The target was a bacterial zinc finger DksA/TraR C4-type domain-containing protein.

Target sequence: MRDLSRFKIRLEEMREILKSRLKVIEGEGPRYAGSEEVDIANYMNEMDSLYREKEECERTLKRVEKALKRFEKGTYGLCVDCGKEISEERLEVVPFAERCIECEKKINKVGRK

Starting minibinder: SKYERILKALKVLEKQADGEAAKSVREIIEIVKKSNGDFSPGDLRTLKRRAKNIVKDNPEFSPAVENLFILFLAIYGDAAVIFFKLLAEIFDDD

Predicted complex (target, then binder):
């Protein structure tokens, strides 16, 4: 069995970074100080930006938490599609990877255009 | 250190990439080396543009770009908002 414990430590660190950022985003709110059309438009743009940031942060956190759960199950580092070992080089780049690079390319099919 | 982790991840990505994607990764590497953790607004614009090009042409590298920007969050503290905004913009155009 390969020693992948360094990646667990990195995933735990990433989880804390993402949770901390989520807390800041959720504490931020656009200030609605007036009722003019410009004030309403600015409020809507700021709300849209905060929701997009929150959504992206939650998506990434979910991937990180899922990877940590795979450590608990003993399946971390195995491709969910083909069952082969995900290379340590790939895990250096994507600690939360669920697929080897070959299977990742298959699901995209776009390739390098 | 976190700088070493970023550079190691970028060098692996450069080896996996080819053509324009490899060039974009090399430019990101040079910005990281030069900045020493203090990105100018021009650096941030270049990081965004190069990351968007990588993901657009090589969607299999999207998770690598996500990981890269999370590491930037760890290093640059109060600039974290900028990096998450960059991340959201990168994936909106796909």
């Amino acid at each position: 069995m390969r020693d992948l414990s360094r990646f667990k430590i990195r995933l735990e660190e990433m989880r804390e970074i993402l949770k901390s950022r989520l807390k800041v985003i959720e504490g931020e709110g656009p200030r609605y100080a007036g009722s003019e059309e410009v004030d309403i438009a600015n409020y809507m743009n700021e709300m849209d930006s905060l929701y997009r940031e929150k959504e992206e942060c939650e998506r990434t956190l979910k991937r990180v938490e899922k990877a940590l759960k795979r450590f608990e199950k003993g399946t971390y580092g195995l491709c969910v599609d083909c069952g082969k070992e995900i290379s340590e080089e790939r895990l250096e780049v994507v600690p939360f990877a669920e697929r080897c690079i070959e299977c990742e390319k298959k699901i995209n099919k776009v390739g390098r255009k | 250190s976190k700088y070493e982790r970023i550079l190691k991840a970028l060098k692996v990505l450069e080896k996996q990439a080819d053509g324009e994607a490899a060039k974009s990764v090399r430019e990101i590497i040079e910005i990281v080396k030069k900045s020493n953790g203090d990105f100018s607004p021009g650096d941030l614009r270049t990081l965004k543009r190069r990351a968007k090009n990588i993901v657009k042409d090589n969607p299999e590298f999207s998770p690598a770009v996500e990981n890269l920007f999370i590491l930037f969050l760890a290093i640059y503290g109060d600039a974290a908002v900028i990096f998450f905004k960059l991340l959201a913009e990168i994936f909106d155009d796909d």

All structures here were modelled, so every effect on binding is a prediction rather than a measurement.

The first mutant was L87->N, in helix 5 of the binder. The starting design had no reliable placement on the target, so L87 had no known partner. Here's the deal with this mutant: it was predicted to bind worse. It too lacked a dependable pose, leaving no contacts to explain the drop.

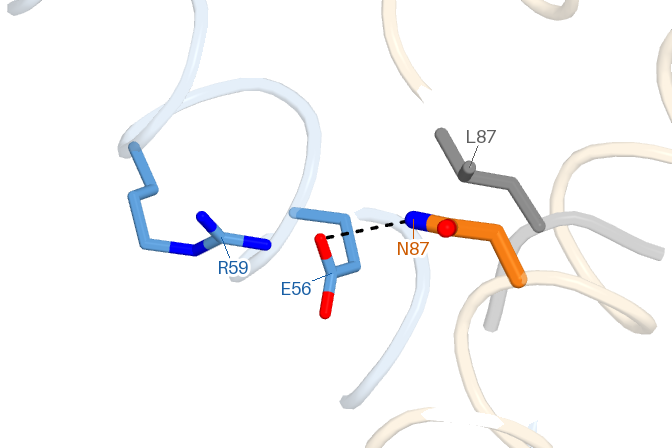
L87->N near target E56 and R59, with the old side chain in gray, the new one in orange and target residues in blue. These views use one predicted model apiece and draw its polar contacts as dashes; the discussion ignores those that don't recur across predictions.

A74->M lengthened a small side chain in helix 4, again with no known partner. The computed verdict was inconsequential. The binder's position stayed uncertain, and the starting design remained the baseline.

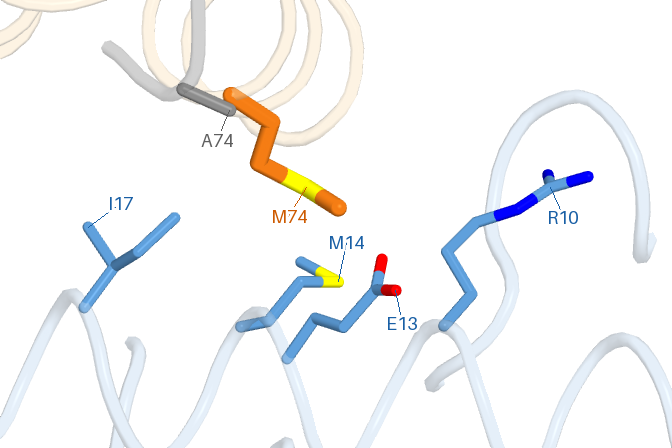
A74->M with target R10, E13, M14 and I17.

E60->T replaced a helix 4 glutamate whose contacts were also undetermined. The mutant lost predicted affinity. Threonine removes a negative charge and is less comfortable in a helix, but without a trustworthy pose, either explanation was a guess.

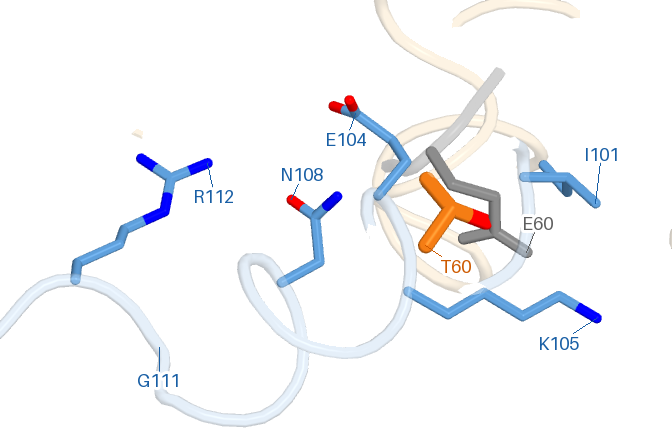
E60->T with target I101, E104, K105, N108, G111 and R112.

N58->D put a charge on a binder loop residue with no established contacts. Modelled binding was on par with the baseline, and this nearly shape-preserving replacement left the pose unresolved.

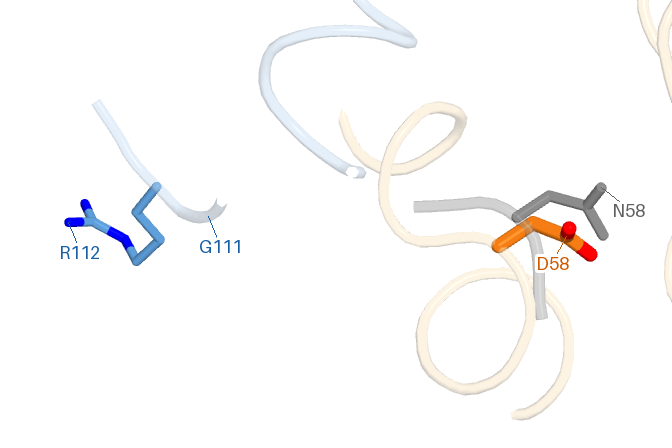
N58->D with target G111 and R112.

E66->Q took a charge away from helix 4, where the glutamate's partners were still unknown. This one was expected to bind about the same. No convincing complex emerged with the neutral amide either.

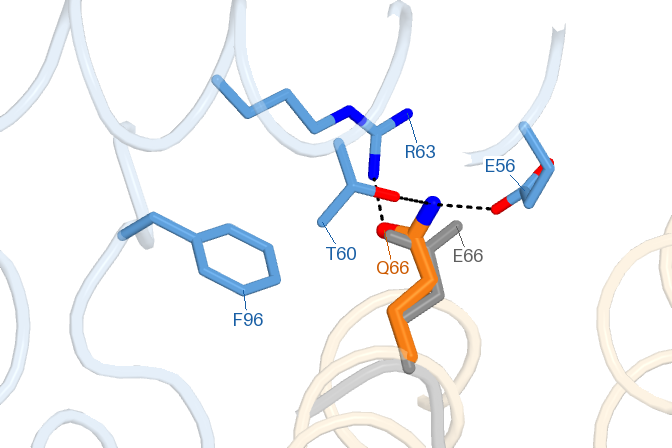
E66->Q with target E56, T60, R63 and F96.

F84->L traded an aromatic ring in helix 5, with no assignable contacts, for a smaller hydrophobic group. The prediction came back essentially unchanged. With the binder still unplaced, that said little about the ring's value in a settled interface.

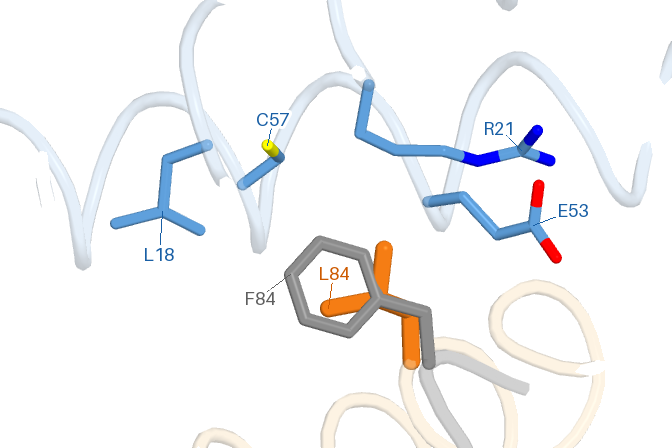
F84->L with target L18, R21, E53 and C57.

N67->S shortened a polar side chain in helix 4, whose partners were likewise unknown. The mutant gained a great deal of predicted affinity, and a credible pose appeared. S67 hydrogen-bonded to the backbone of target V93 and sat against target F96. Serine was probably small enough to let the helix approach closely while still offering a hydroxyl to that backbone. This mutant became the baseline.

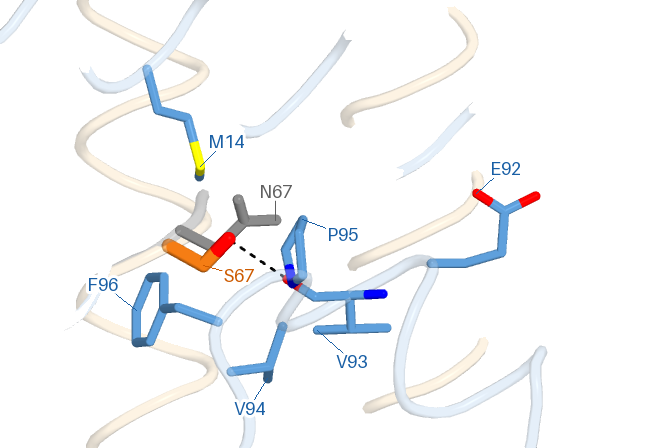
N67->S with target M14, E92, V93, V94, P95 and F96.

A64->Y placed a large ring on helix 4, where the alanine had only grazed target V93 and V94. Computed binding was weaker than the baseline's. Yet the tyrosine lay against both valines and hydrogen-bonded to target R90, while binder S67 picked up target V94. These added contacts did not explain the loss, though the ring may have been awkward to accommodate.

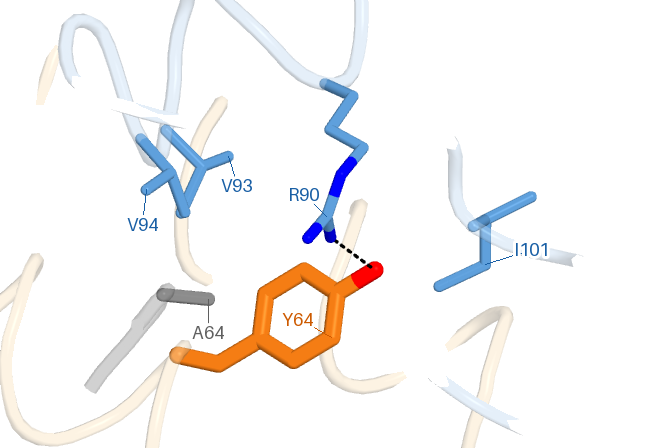
A64->Y with target R90, V93, V94 and I101.

I70->V trimmed a helix 4 residue that rested on target M14, L18 and T60. As for the result, the mutant was predicted to bind about as well. Valine gave up T60 but kept M14 and L18, suggesting that this hydrophobic pair mattered more. The baseline kept its isoleucine.

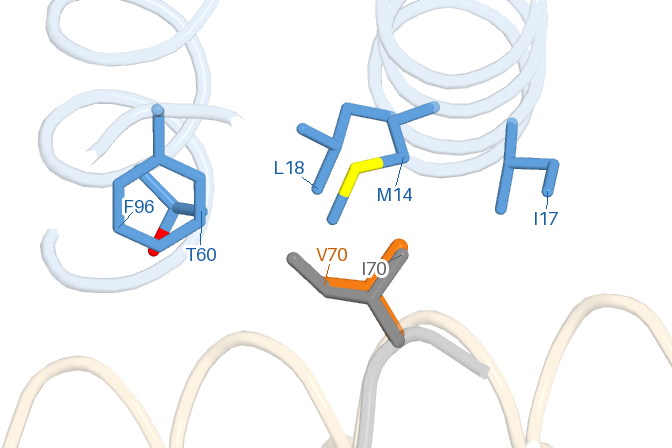
I70->V with target M14, I17, L18, T60 and F96.

L73->I moved the branch point of a helix 4 side chain that leaned on target I17. The modelled verdict was strongly beneficial. Oddly, the isoleucine only brushed I17, while binder F84 shifted its contact from target L18 to I17. The gain may have come from that rearranged hydrophobic packing, although the contacts did not fully account for its size. The replacement joined S67 in the baseline.

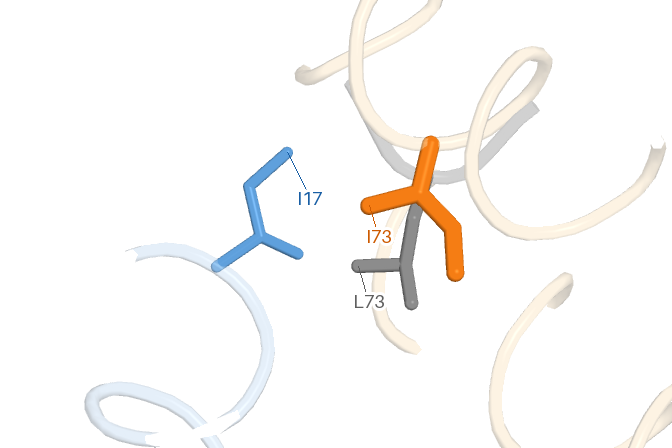
L73->I with target I17.

E60->L put a hydrophobic side chain where the binder's glutamate now lay alongside target E104 and K105. The mutant lost affinity in the prediction. Leucine kept both neighbors and added target I101, but elsewhere binder A9 let go of target V93, P59 of N108, and F91 of E56. A local gain seemed to have come at the expense of the wider fit.

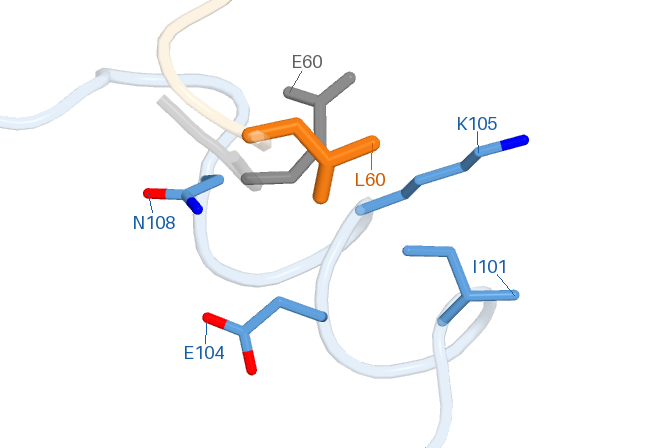
E60->L with target I101, E104, K105 and N108.

F91->P changed a helix 5 residue whose ring lay against target E56. Predicted binding was far weaker than the baseline's. Proline made no lasting contact, binder L87 also lost E56, and binder F84 lost target I17 and R21. New contacts in helix 4, from I70 to target I17 and T60 and from A74 to I17, did not compensate. Proline cannot donate a backbone hydrogen bond, so it may have distorted helix 5 as well as removing the ring.

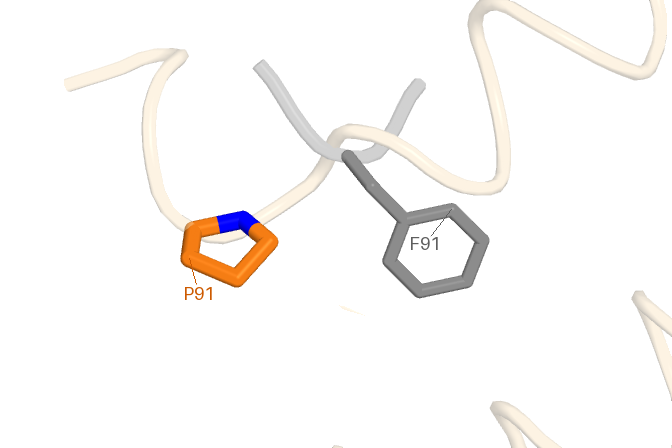
F91->P with the old binder laid onto the new pose and no target residue close enough to draw.

E60->N offered a shorter, neutral polar group in place of the glutamate beside target E104 and K105. The upshot was that this mutant was expected to bind worse. Asparagine kept those contacts and reached target N108 too. Threonine, leucine and asparagine had now all fallen short here, and all lacked glutamate's length and charge. Attraction to K105 might have mattered, though no salt bridge was seen.

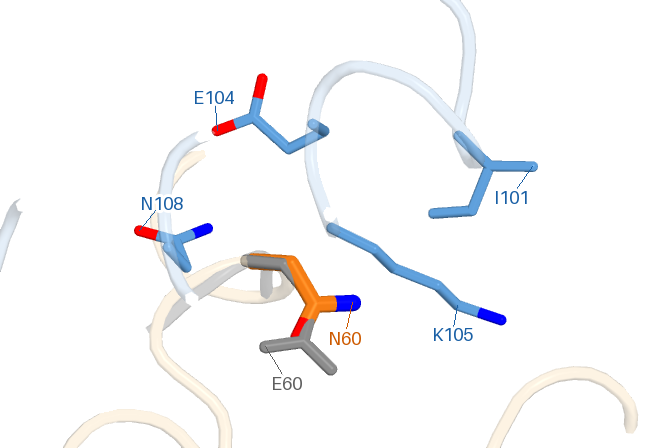
E60->N with target I101, E104, K105 and N108.

A88->L enlarged a helix 5 residue that sat against target E53. The computed verdict was severely detrimental. Leucine touched target R52 as well as E53, but binder F84 lost target I17 and binder F91 lost target E56. In helix 4, E66 gained a salt bridge to target R59 and a hydrogen bond to T60, and A74 reached I17. The extra bulk likely wedged helix 5 out of position, costing more than those contacts returned.

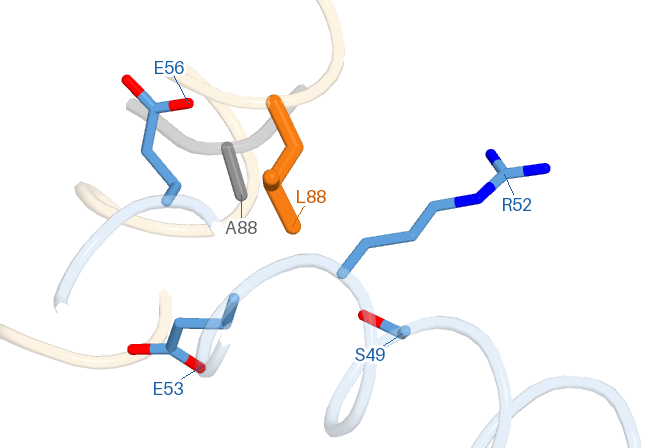
A88->L with target S49, R52, E53 and E56.

L71->Q introduced an amide in helix 4, where the leucine had made no consistent contact with the target. The mutant gained predicted affinity. Glutamine lay against target M14 and hydrogen-bonded to the backbone of target V93, while binder I70 picked up target I17. Its length and polar tip apparently let it share in the backbone anchoring that S67 provided. It was carried into the baseline.

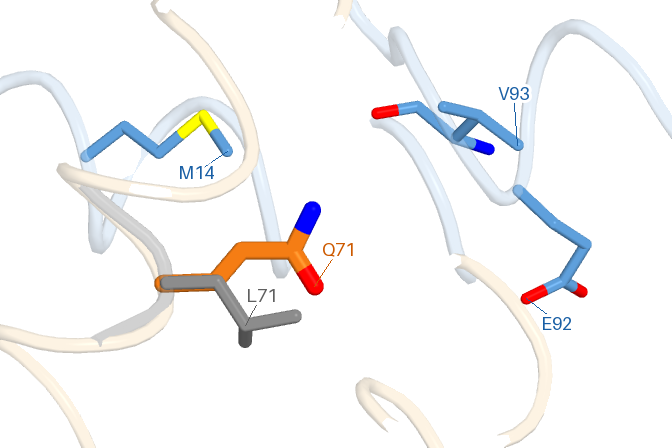
L71->Q with target M14, E92 and V93.

N58->Y put an aromatic ring on the binder loop, where the asparagine had no regular partner on the target. Modelled binding matched the baseline's, and the replacement was not kept. Tyrosine found no stable contact either. Together with the earlier aspartate, this suggested a position that contributed little to the interface.

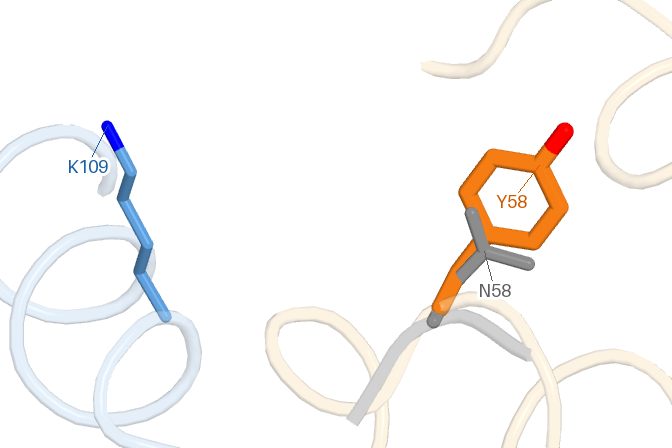
N58->Y with target K109.

The best design carried N67->S, L73->I and L71->Q, all in helix 4. It had a confidently modelled interface and was predicted to bind far better than the start.

Final sequence: SKYERILKALKVLEKQADGEAAKSVREIIEIVKKSNGDFSPGDLRTLKRRAKNIVKDNPEFSPAVESLFIQFIAIYGDAAVIFFKLLAEIFDDD

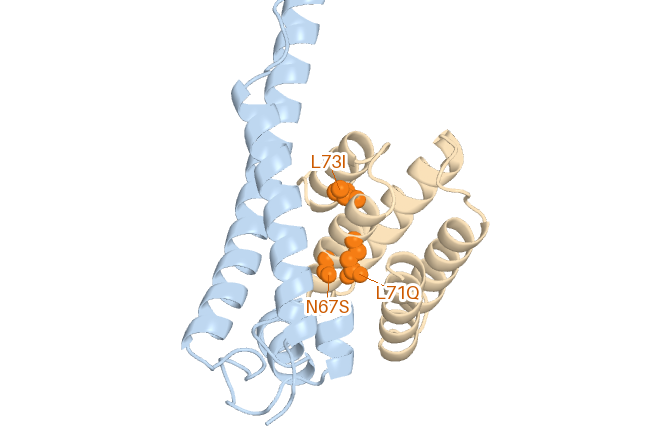
The whole final complex, with the target in pale blue, the binder in pale orange and the side chains that differ from the start as orange spheres.

For this target, the predictions favored polar anchors beside a hydrophobic patch. The backbone of target V93 took hydrogen bonds from a small serine at binder position 67 and a longer glutamine at 71, with the serine also nestled against target V94 and F96. The patch of target M14, I17 and L18 suited branched hydrophobic residues: isoleucine or valine at binder 70, and isoleucine over leucine at 73. Binder F84 extended that coverage across target I17, R21, E53 and C57.

Along helix 5, the models preferred a small alanine at 88 against target E53, with L87 and F91 lying along target E56. Glutamate did best at binder 60, beside target I101, E104 and K105. Salt bridges completed the modelled interface, joining binder K2 and R5 to target E13, K15 to E89, E66 to R63, and D92 to R52, although their individual value was not established in this pose.

The predictions argued against bulky side chains at binder 64 and 88, proline at 91, the uncharged residues tried at 60 and, less certainly, asparagine at 87. Extra contacts at the replaced residue were a poor guide on their own, since several mutants that made them were still predicted to bind worse, sometimes while losing their hold elsewhere.